Client: The target is phosphinothricin acetyltransferase from Pseudomonadota.

Target sequence: MNIRSSRLDDLERIQAIYAHHVLTGAASFEEVPPSLEELARRRDDVLARGMPYIVAEMGGRVIGYAYTGPYRLRTAYRYSVEDSIYLDPDCMGRGAGRALLSTVIDRCEEAGCRQMIAVIGDSANASSIGLHRSLGFEPAGLLKAVGFKFGRWVDSVLMQRPLGNGEASPPDGH

Starting minibinder: MDPRKLTDSELSAEIRRALRELKKAHRRLREQDAYVRRHGSTPESGAELDRRAEAFAAARDVYAALIRERLRRP

Co-folded model of the target and the binder:
């Protein structure tokens, strides 16, 4: 299994992976998957911020992807990022999620980020919660019934871990 | 139509078309939902909301089948 930076020709596969999760679960609060063009714009925005947008590849096939973005846009949040990870449903349980998450953690530490936030829909998503916990995330909160999808209310689980020196020192360019 | 019978090029075209239909159905559903929330439900406006929800679900099923085929391919 190879973890690498994404390329434009990965986007059709990335679109299909993300669309699956949009259409079948609460891991995304979107109700309609983005077009390929919209996904390309989102990827460009991530890369323009100096943030990772990576894929897991097995036998030449993209089986998952991950990226980070700002946790929130107000400037005081600029050292806090949110991770997003999505796997091909037929390729779960092969260590791709762990490899992707570990890599975005490393890349965001190198970029000078100090906190990583996971926003996990829904509270029943034990696989995502367990993955994040295994890489040093701890529960930070439960936002009950903040989404409405598939005719039901959906929770958000917040988890958090420090990056680099965390809160122990001011950031280099503060 | 059976997505497994489509060439890669045909599958991509069908995915684009089905996504356009899904977006349209979602927009129509959201418009009716907003109308009912603003004006209150009547038997007629509630029935229209239900029809648009069914149309959105049907469009979602079509798109999901195409996405499942794309994921199945190498």
């Amino acid at each position: 299994m190879n973890i690498r930076s994404s390329r434009l020709d990965d986007l059709e596969r990335i679109q299909a992976i993300y669309a699956h999760h949009v259409l079948t679960g609460a891991a995304s609060f979107e109700e309609v998957p983005p077009s390929l063009e919209e996904l390309a714009r989102r990827r460009d925005d991530v890369l323009a911020r100096g943030m990772p947008y990576i894929v897991a590849e097995m036998g030449g096939r993209v089986i998952g992807y991950a990226y980070t973005g700002p946790y929130r846009l107000r400037t005081a949040y600029r050292y806090s990022v949110e991770d997003s990870i999505y796997l091909d449903p037929d390729c779960m349980g092969r260590g791709a999620g762990r490899a992707l998450l570990s890599t975005v953690i490393d890349r965001c530490e190198e970029a000078g980020c100090r906190q990583m936030i996971a926003v996990i829909g829904d509270s029943a998503n034990a696989s995502s919660i367990g993955l994040h916990r295994s890489l040093g995330f701890e529960p930070a909160g439960l936002l009950k019934a903040v989404g409405f999808k598939f005719g039901r209310w959906v929770d958000s689980v917040l988890m958090q871990r420090p990056l680099g020196n965390g809160e122990a020192s001011p950031p280099d360019g503060h | 139509m059976d997505p497994r019978k489509l060439t890669d090029s045909e599958l991509s075209a069908e995915i684009r078309r089905a996504l356009r239909e899904l977006k349209k159905a979602h927009r129509r559903l959201r418009e009716q939902d907003a109308y009912v929330r603003r004006h209150g439900s009547t038997p007629e406006s509630g029935a229209e909301l239900d029809r648009r929800a069914e149309a959105f679900a049907a469009a979602r099923d079509v798109y999901a089948a195409l996405i499942r085929e794309r994921l199945r391919r190498p």

Consultant: Every structure and binding outcome here comes from computation, and none from experiment.

Client: The first round is Arg30Val, in the binder's first helix, where the arginine only grazes target Glu31. What happens?

Consultant: The predicted effect is neutral, so the starting design remains the running best. Val30 makes no lasting contact with the target, which suggests the arginine contributes little.

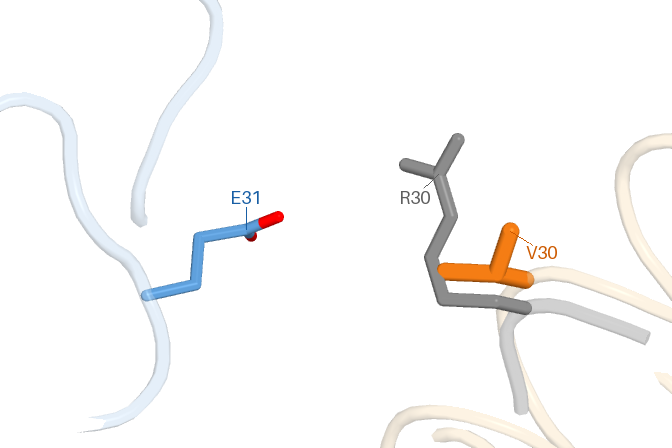
Arg30Val, with the old side chain in gray, the new one in orange and target Glu31 in blue. Each close-up shows one of several predicted models, with close polar atoms joined by dashes; the description keeps to bonds found in a majority of the models.

Client: What about Leu71Met, in the second helix? The leucine sits against target Ala16, Ile17, His20 and Pro89, and its backbone hydrogen-bonds to target Arg13 and Arg61.

Consultant: The predicted effect is negative. The backbone bonds survive, but both Met71 and binder Ile67 lose touch with target His20. A flexible, unbranched chain may fill this site less snugly.

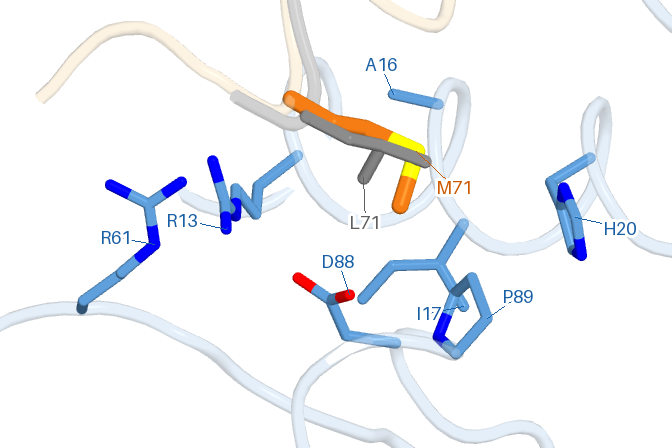
Leu71Met among target Arg13, Ala16, Ile17, His20, Arg61 and Pro89.

Client: And His26Ser/Leu71Gly? His26, in the first helix, hydrogen-bonds to target Glu31 and rests on Val32, while Leu71 occupies the patch around target His20.

Consultant: This pair has a strongly negative predicted effect. Ser26 merely brushes target Val32, and Gly71 keeps only the backbone bonds. Binder Ile67 trades target His20 for Gln15, and binder Phe56 and Arg70 lose packing too. Stripping away side-chain surface probably hurts, though the two replacements cannot be judged separately.

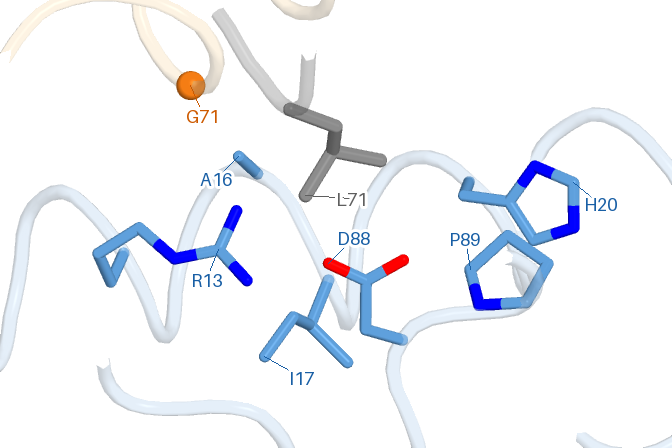
Leu71Gly beside target Ala16, Ile17, His20 and Pro89.

Client: Tyr63Ser/Leu71Lys changes that same leucine along with a second-helix tyrosine that lies against target Leu23 and Pro33. How does it fare?

Consultant: The predicted effect is strongly negative. The binder adopts a different pose, with Ser63 against target Val32 and Lys71 lacking any stable contact. Putting a charge into a largely nonpolar site could be responsible, but so could shrinking residue 63.

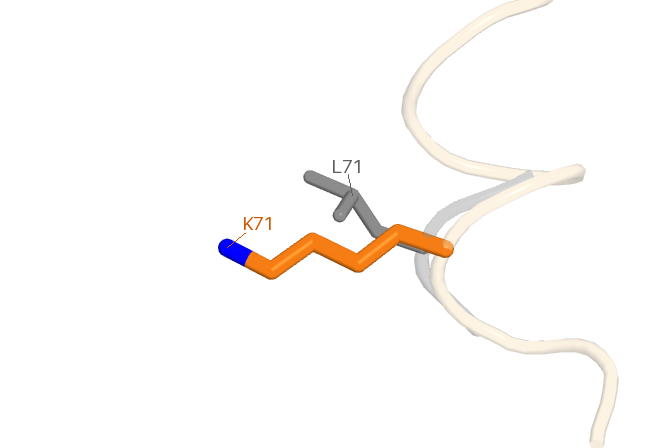
Leu71Lys, with the old binder laid onto the new pose and no target residue close enough to draw.

Client: Binder Arg60, in the second helix, leans on target Leu23. What does Arg60Leu do?

Consultant: Its predicted effect is negative. Leu60 still meets target Leu23, while binder Ile67 loses target His20. The position may prefer a polar group that can face water, although the local contacts do not explain the decline.

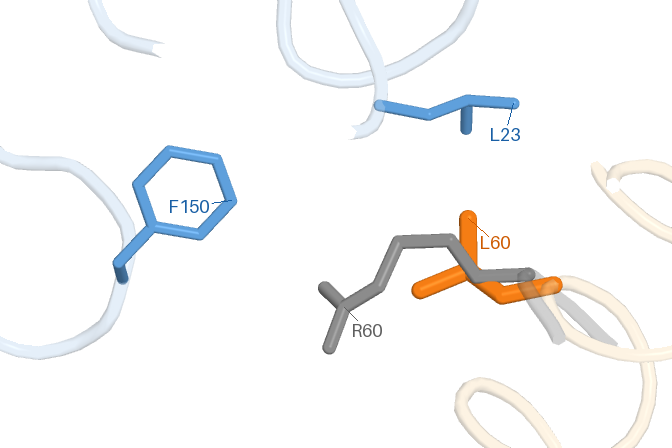
Arg60Leu near target Leu23 and Phe150.

Client: How about His26Trp, at the histidine touching target Glu31 and Val32?

Consultant: The prediction is essentially unchanged, so histidine stays. Trp26 lies against both target residues but has no hydrogen bond to Glu31. Its broader ring may make up for the missing bond.

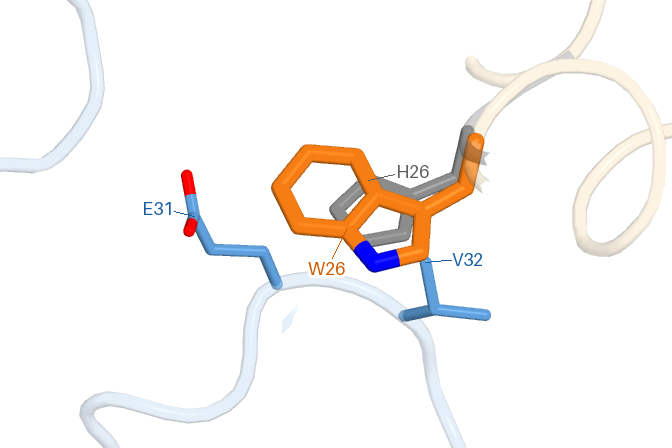
His26Trp beside target Glu31 and Val32.

Client: Binder Leu22, in the first helix, also touches target Val32. What comes of Leu22Phe?

Consultant: A neutral predicted effect, and the replacement is not kept. Phe22 reaches target Leu23 and Pro33 as well as Val32. Binder Ser12 gains a hydrogen bond to target Glu12, and binder Lys23 a salt bridge to target Glu38. However, binder Phe56 and Ile67 lose target Val32 and His20, respectively, so gains and losses may cancel.

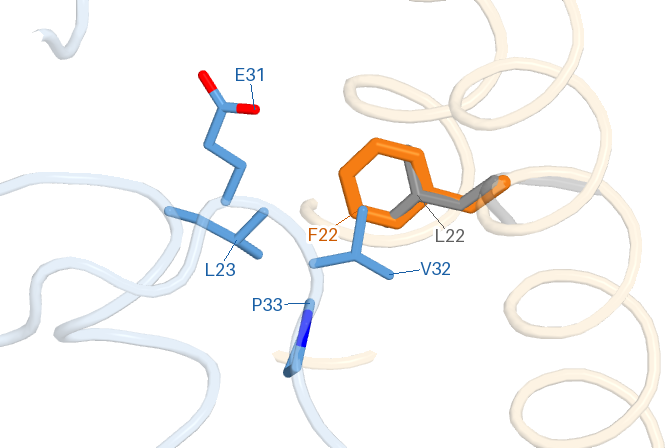
Leu22Phe with target Leu23, Glu31, Val32 and Pro33.

Client: The next round is Leu71Ile, at the leucine contacting target Ala16, Ile17, His20 and Pro89. What is the result?

Consultant: The predicted effect is neutral, and leucine stays. Ile71 gives up target Ile17 but retains the other contacts and the backbone bonds, while binder Tyr63 gains a hydrogen bond to target Gln15. A branched nonpolar chain of the same size seems to serve here where methionine falls short.

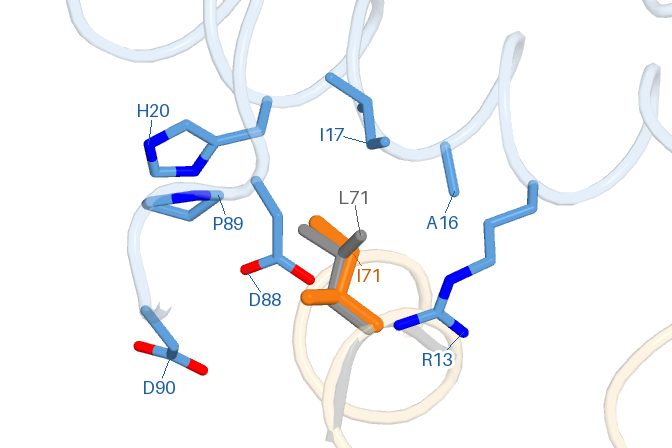
Leu71Ile among target Ala16, Ile17, His20 and Pro89.

Client: And the same swap in the first helix, Leu19Ile? That leucine rests on target Pro33 and Ser35.

Consultant: Here the predicted effect is negative. Ile19 keeps target Ser35 but loses Pro33, and binder Arg73 loses its backbone hydrogen bond to target Arg13. New contacts elsewhere, with target Gln15, Glu31 and Phe150, do not compensate. Branching closer to the backbone may keep this side chain from reaching the proline.

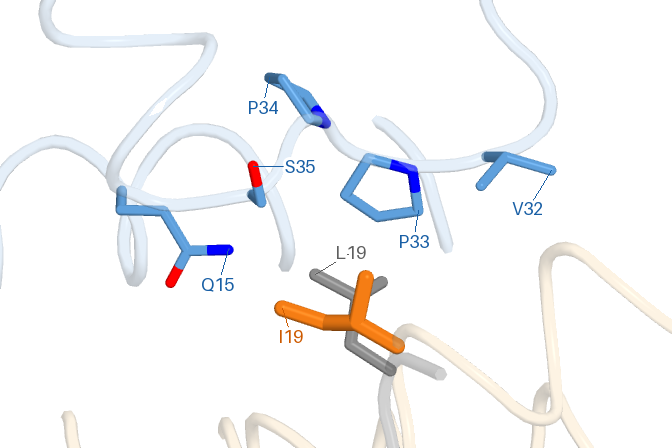
Leu19Ile near target Gln15, Pro33, Pro34 and Ser35.

Client: What about Leu19Phe/Tyr63Leu? Both old residues touch target Pro33, with the leucine also on target Ser35 and the tyrosine on target Leu23.

Consultant: The predicted effect is positive, and this becomes the running best. Phe19 keeps only target Pro33, and Leu63 only target Leu23. Along the second helix, binder Phe56, Arg60 and Ala64 gain target Glu31, Phe150 and Leu23, respectively. A smaller residue at 63 may let that helix settle better, but this round alone cannot assign the credit.

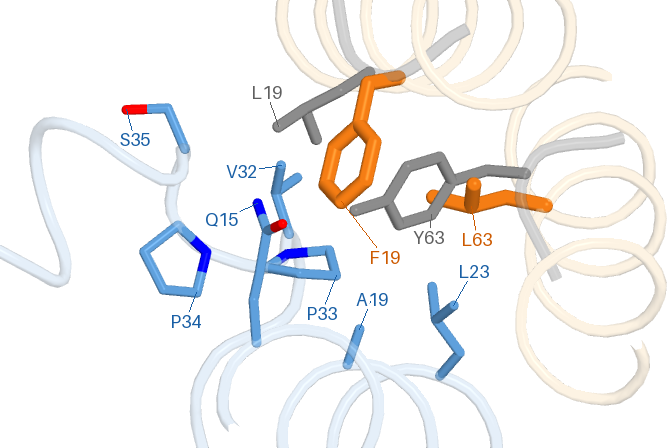
Leu19Phe/Tyr63Leu with target Ala19, Leu23, Pro33 and Ser35.

Client: With binder Leu63 now against target Leu23, what does Leu63Met do?

Consultant: It makes no appreciable predicted difference, so leucine remains. Met63 touches the same target residue, suggesting that either medium-sized nonpolar chain suits this spot.

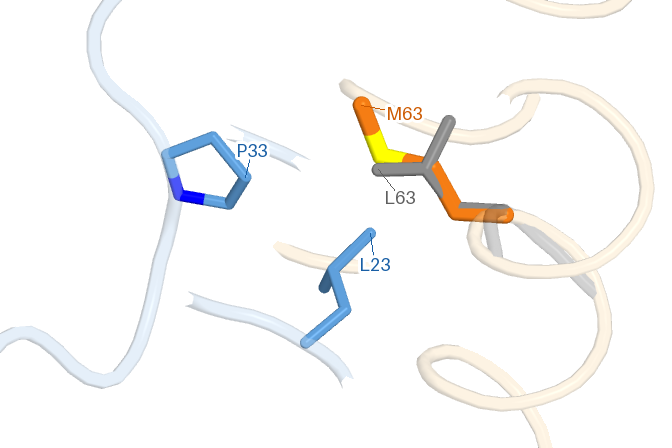
Leu63Met beside target Leu23 and Pro33.

Client: Next is Phe56Trp/Arg68His, both in the second helix. Phe56 lies on target Glu31 and Val32, while Arg68 touches target Pro89 and forms a salt bridge with Asp90.

Consultant: Together they have a negative predicted effect. Trp56 retains only target Glu31, and His68 just skims target Asp90. Binder Leu71 loses target His20, though binder Phe19 gains target Gln15. A shorter, mostly uncharged histidine is a poor salt-bridge partner, but the bulkier tryptophan could equally be the cause.

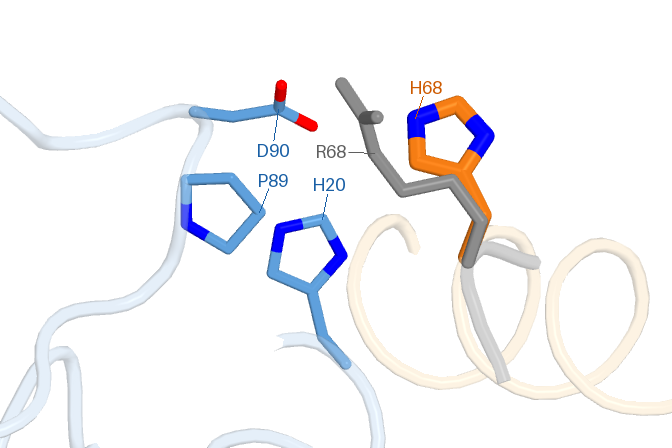
Arg68His near target His20, Pro89 and Asp90.

Client: And Lys23Met/Arg60Tyr? Binder Lys23, in the first helix, scarcely reaches target Val32, and binder Arg60 lies against target Leu23 and Phe150.

Consultant: The predicted effect is strongly negative. Met23 has no persistent contact. Tyr60 stays against target Leu23 and hydrogen-bonds to the backbone of target Val22 and Leu23, but loses Phe150. Target Pro33 and Pro34 gain contacts, while binder His26 and Phe56 stop packing against target Glu31 and binder Arg68 leaves target Pro89. The new bonds may come at the expense of the wider fit, though neither replacement is isolated.

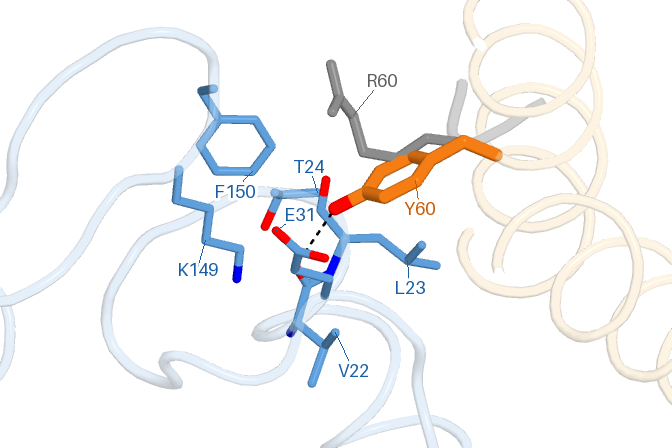
Arg60Tyr with target Val22, Leu23, Glu31 and Phe150.

Client: What of Ile67Leu/Leu71Met? Ile67 covers target Ala16, Ala19 and His20, one helical turn from where Leu71 meets target Ala16, Ile17, His20 and Pro89.

Consultant: That round also has a large negative predicted effect. Leu67 holds only target Ala16, whereas Met71 keeps its position's contacts this time. Binder Phe19 and Leu22 gain target Gln15 and Pro33, respectively. Isoleucine's shape probably matters at 67, but Leu71Met is unfavorable alone in the starting design and may share the blame.

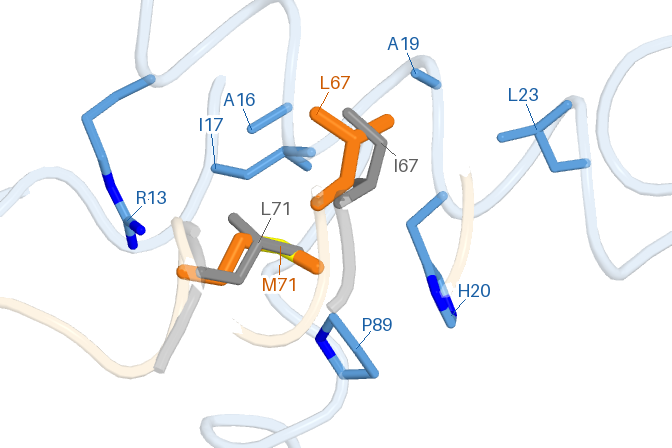
Ile67Leu/Leu71Met among target Ala16, Ile17, Ala19, His20 and Pro89.

Client: Ala64Lys/Leu71Val alters that leucine again, plus the second-helix alanine touching target Leu23. How does it compare?

Consultant: The predicted effect is negative by a wide margin. Lys64 reaches target Leu23 and Thr24, and binder Leu63 gains target Pro33. Val71 keeps the backbone bonds but loses target Ile17 and His20. Binder Arg68 also loses target Pro89, and binder Arg73 its bond to target Arg13. Valine may be too short, and lysine may crowd the interface.

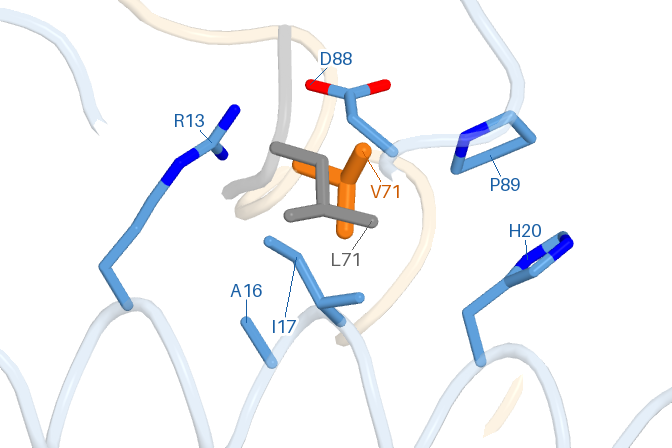
Leu71Val beside target Arg13, Ala16, Ile17, His20 and Pro89.

Client: What about Arg60Leu/Arg70Glu? The first arginine touches target Leu23 and Phe150, and the second, further along the same helix, touches target Ala16.

Consultant: The predicted effect is strongly negative. No reliable placement of the binder emerges, so there are no new contacts to interpret. Arg60Leu is already unfavorable in the starting design, and reversing the charge at 70 may add to that.

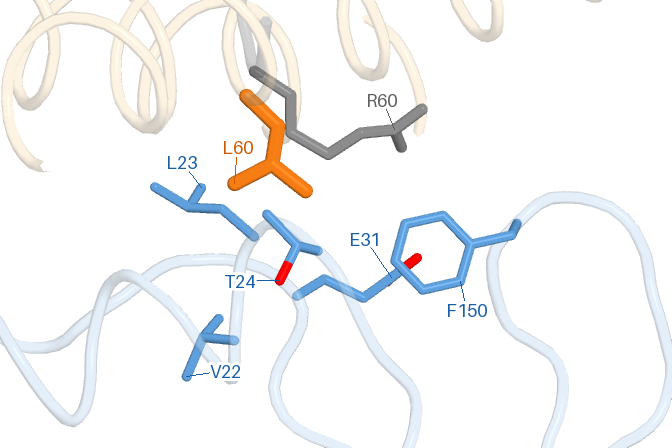
Arg60Leu, with the variant laid onto the earlier design's pose, near target Leu23, Thr24 and Phe150.

Client: Phe19Leu restores the original residue where phenylalanine now rests on target Pro33. What follows?

Consultant: A positive predicted effect, making this the running best. Leu19 touches both target Pro33 and Ser35, and binder Leu63 gains Pro33 as well. Leucine appears to fit this target loop better than phenylalanine or isoleucine. Binder Arg68 loses target Pro89 and its salt bridge to Asp90, so those contacts look dispensable.

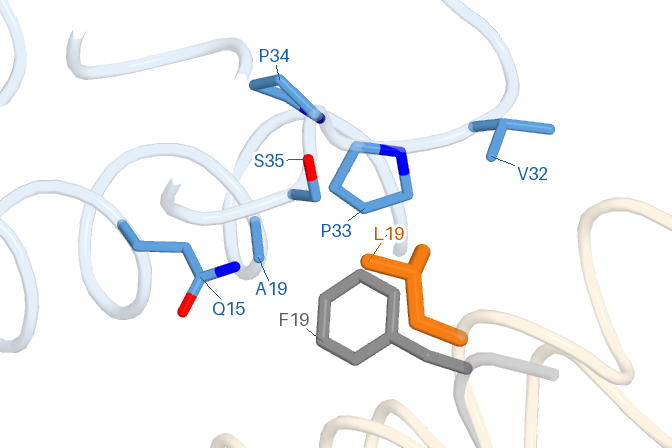
Phe19Leu near target Gln15, Pro33, Pro34 and Ser35.

Client: And Arg60Asn, at the arginine lying against target Leu23 and Phe150?

Consultant: The predicted effect is neutral, and arginine stays. Asn60 keeps target Leu23 without reaching Phe150, so neither that contact nor the positive charge seems essential. Given the earlier leucine result, polarity may be what counts.

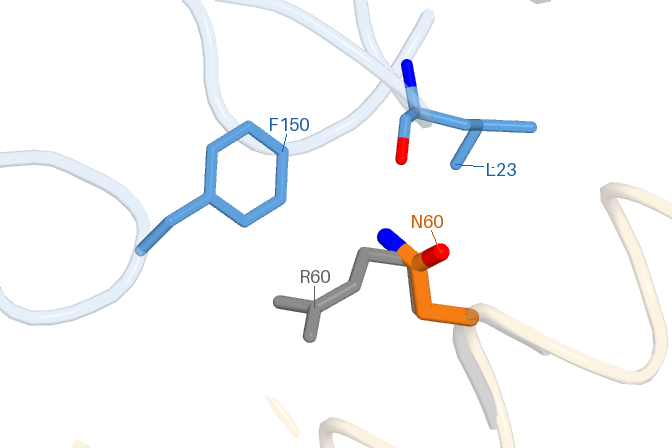
Arg60Asn beside target Leu23 and Phe150.

Client: Which design is best overall?

Consultant: The one carrying only Tyr63Leu, since position 19 has returned to leucine. That isolates the replacement, and its predicted effect relative to the start is strongly positive, with a confidently modelled interface.

Final sequence: MDPRKLTDSELSAEIRRALRELKKAHRRLREQDAYVRRHGSTPESGAELDRRAEAFAAARDVLAALIRERLRRP

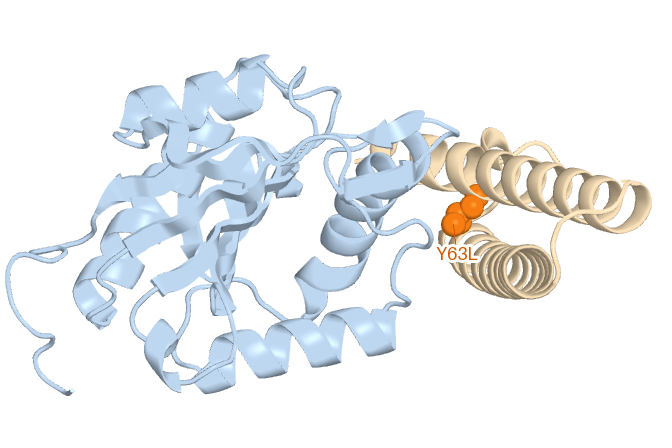
The final complex, with the target in pale blue, the binder in pale orange and the Tyr63Leu side chain as orange spheres.

Client: So what does this target want from a binder?

Consultant: The predictions favor closely fitted nonpolar side chains. On the binder's second helix, that means leucine rather than tyrosine at 63, against target Leu23 and Pro33, with methionine tolerated. Binder Ile67 and a leucine or isoleucine at 71 cover the target helix around Ala16 and His20, while the nearby binder backbone hydrogen-bonds to target Arg13 and Arg61. Binder position 60 does best with a polar residue, arginine or asparagine.

On the first helix, they favor Leu19 against target Pro33 and Ser35. Binder positions 22 and 26 cover target Val32 and accept larger aromatic rings without benefit, and position 30 seems to matter little.

They disfavor isoleucine or phenylalanine at binder position 19, leucine at 60 and methionine at 71. Small or charged residues at 71 and leucine at 67 also look risky, though that evidence comes only from paired replacements. Extra hydrogen bonds or salt bridges do not ensure better predicted binding when packing is lost elsewhere.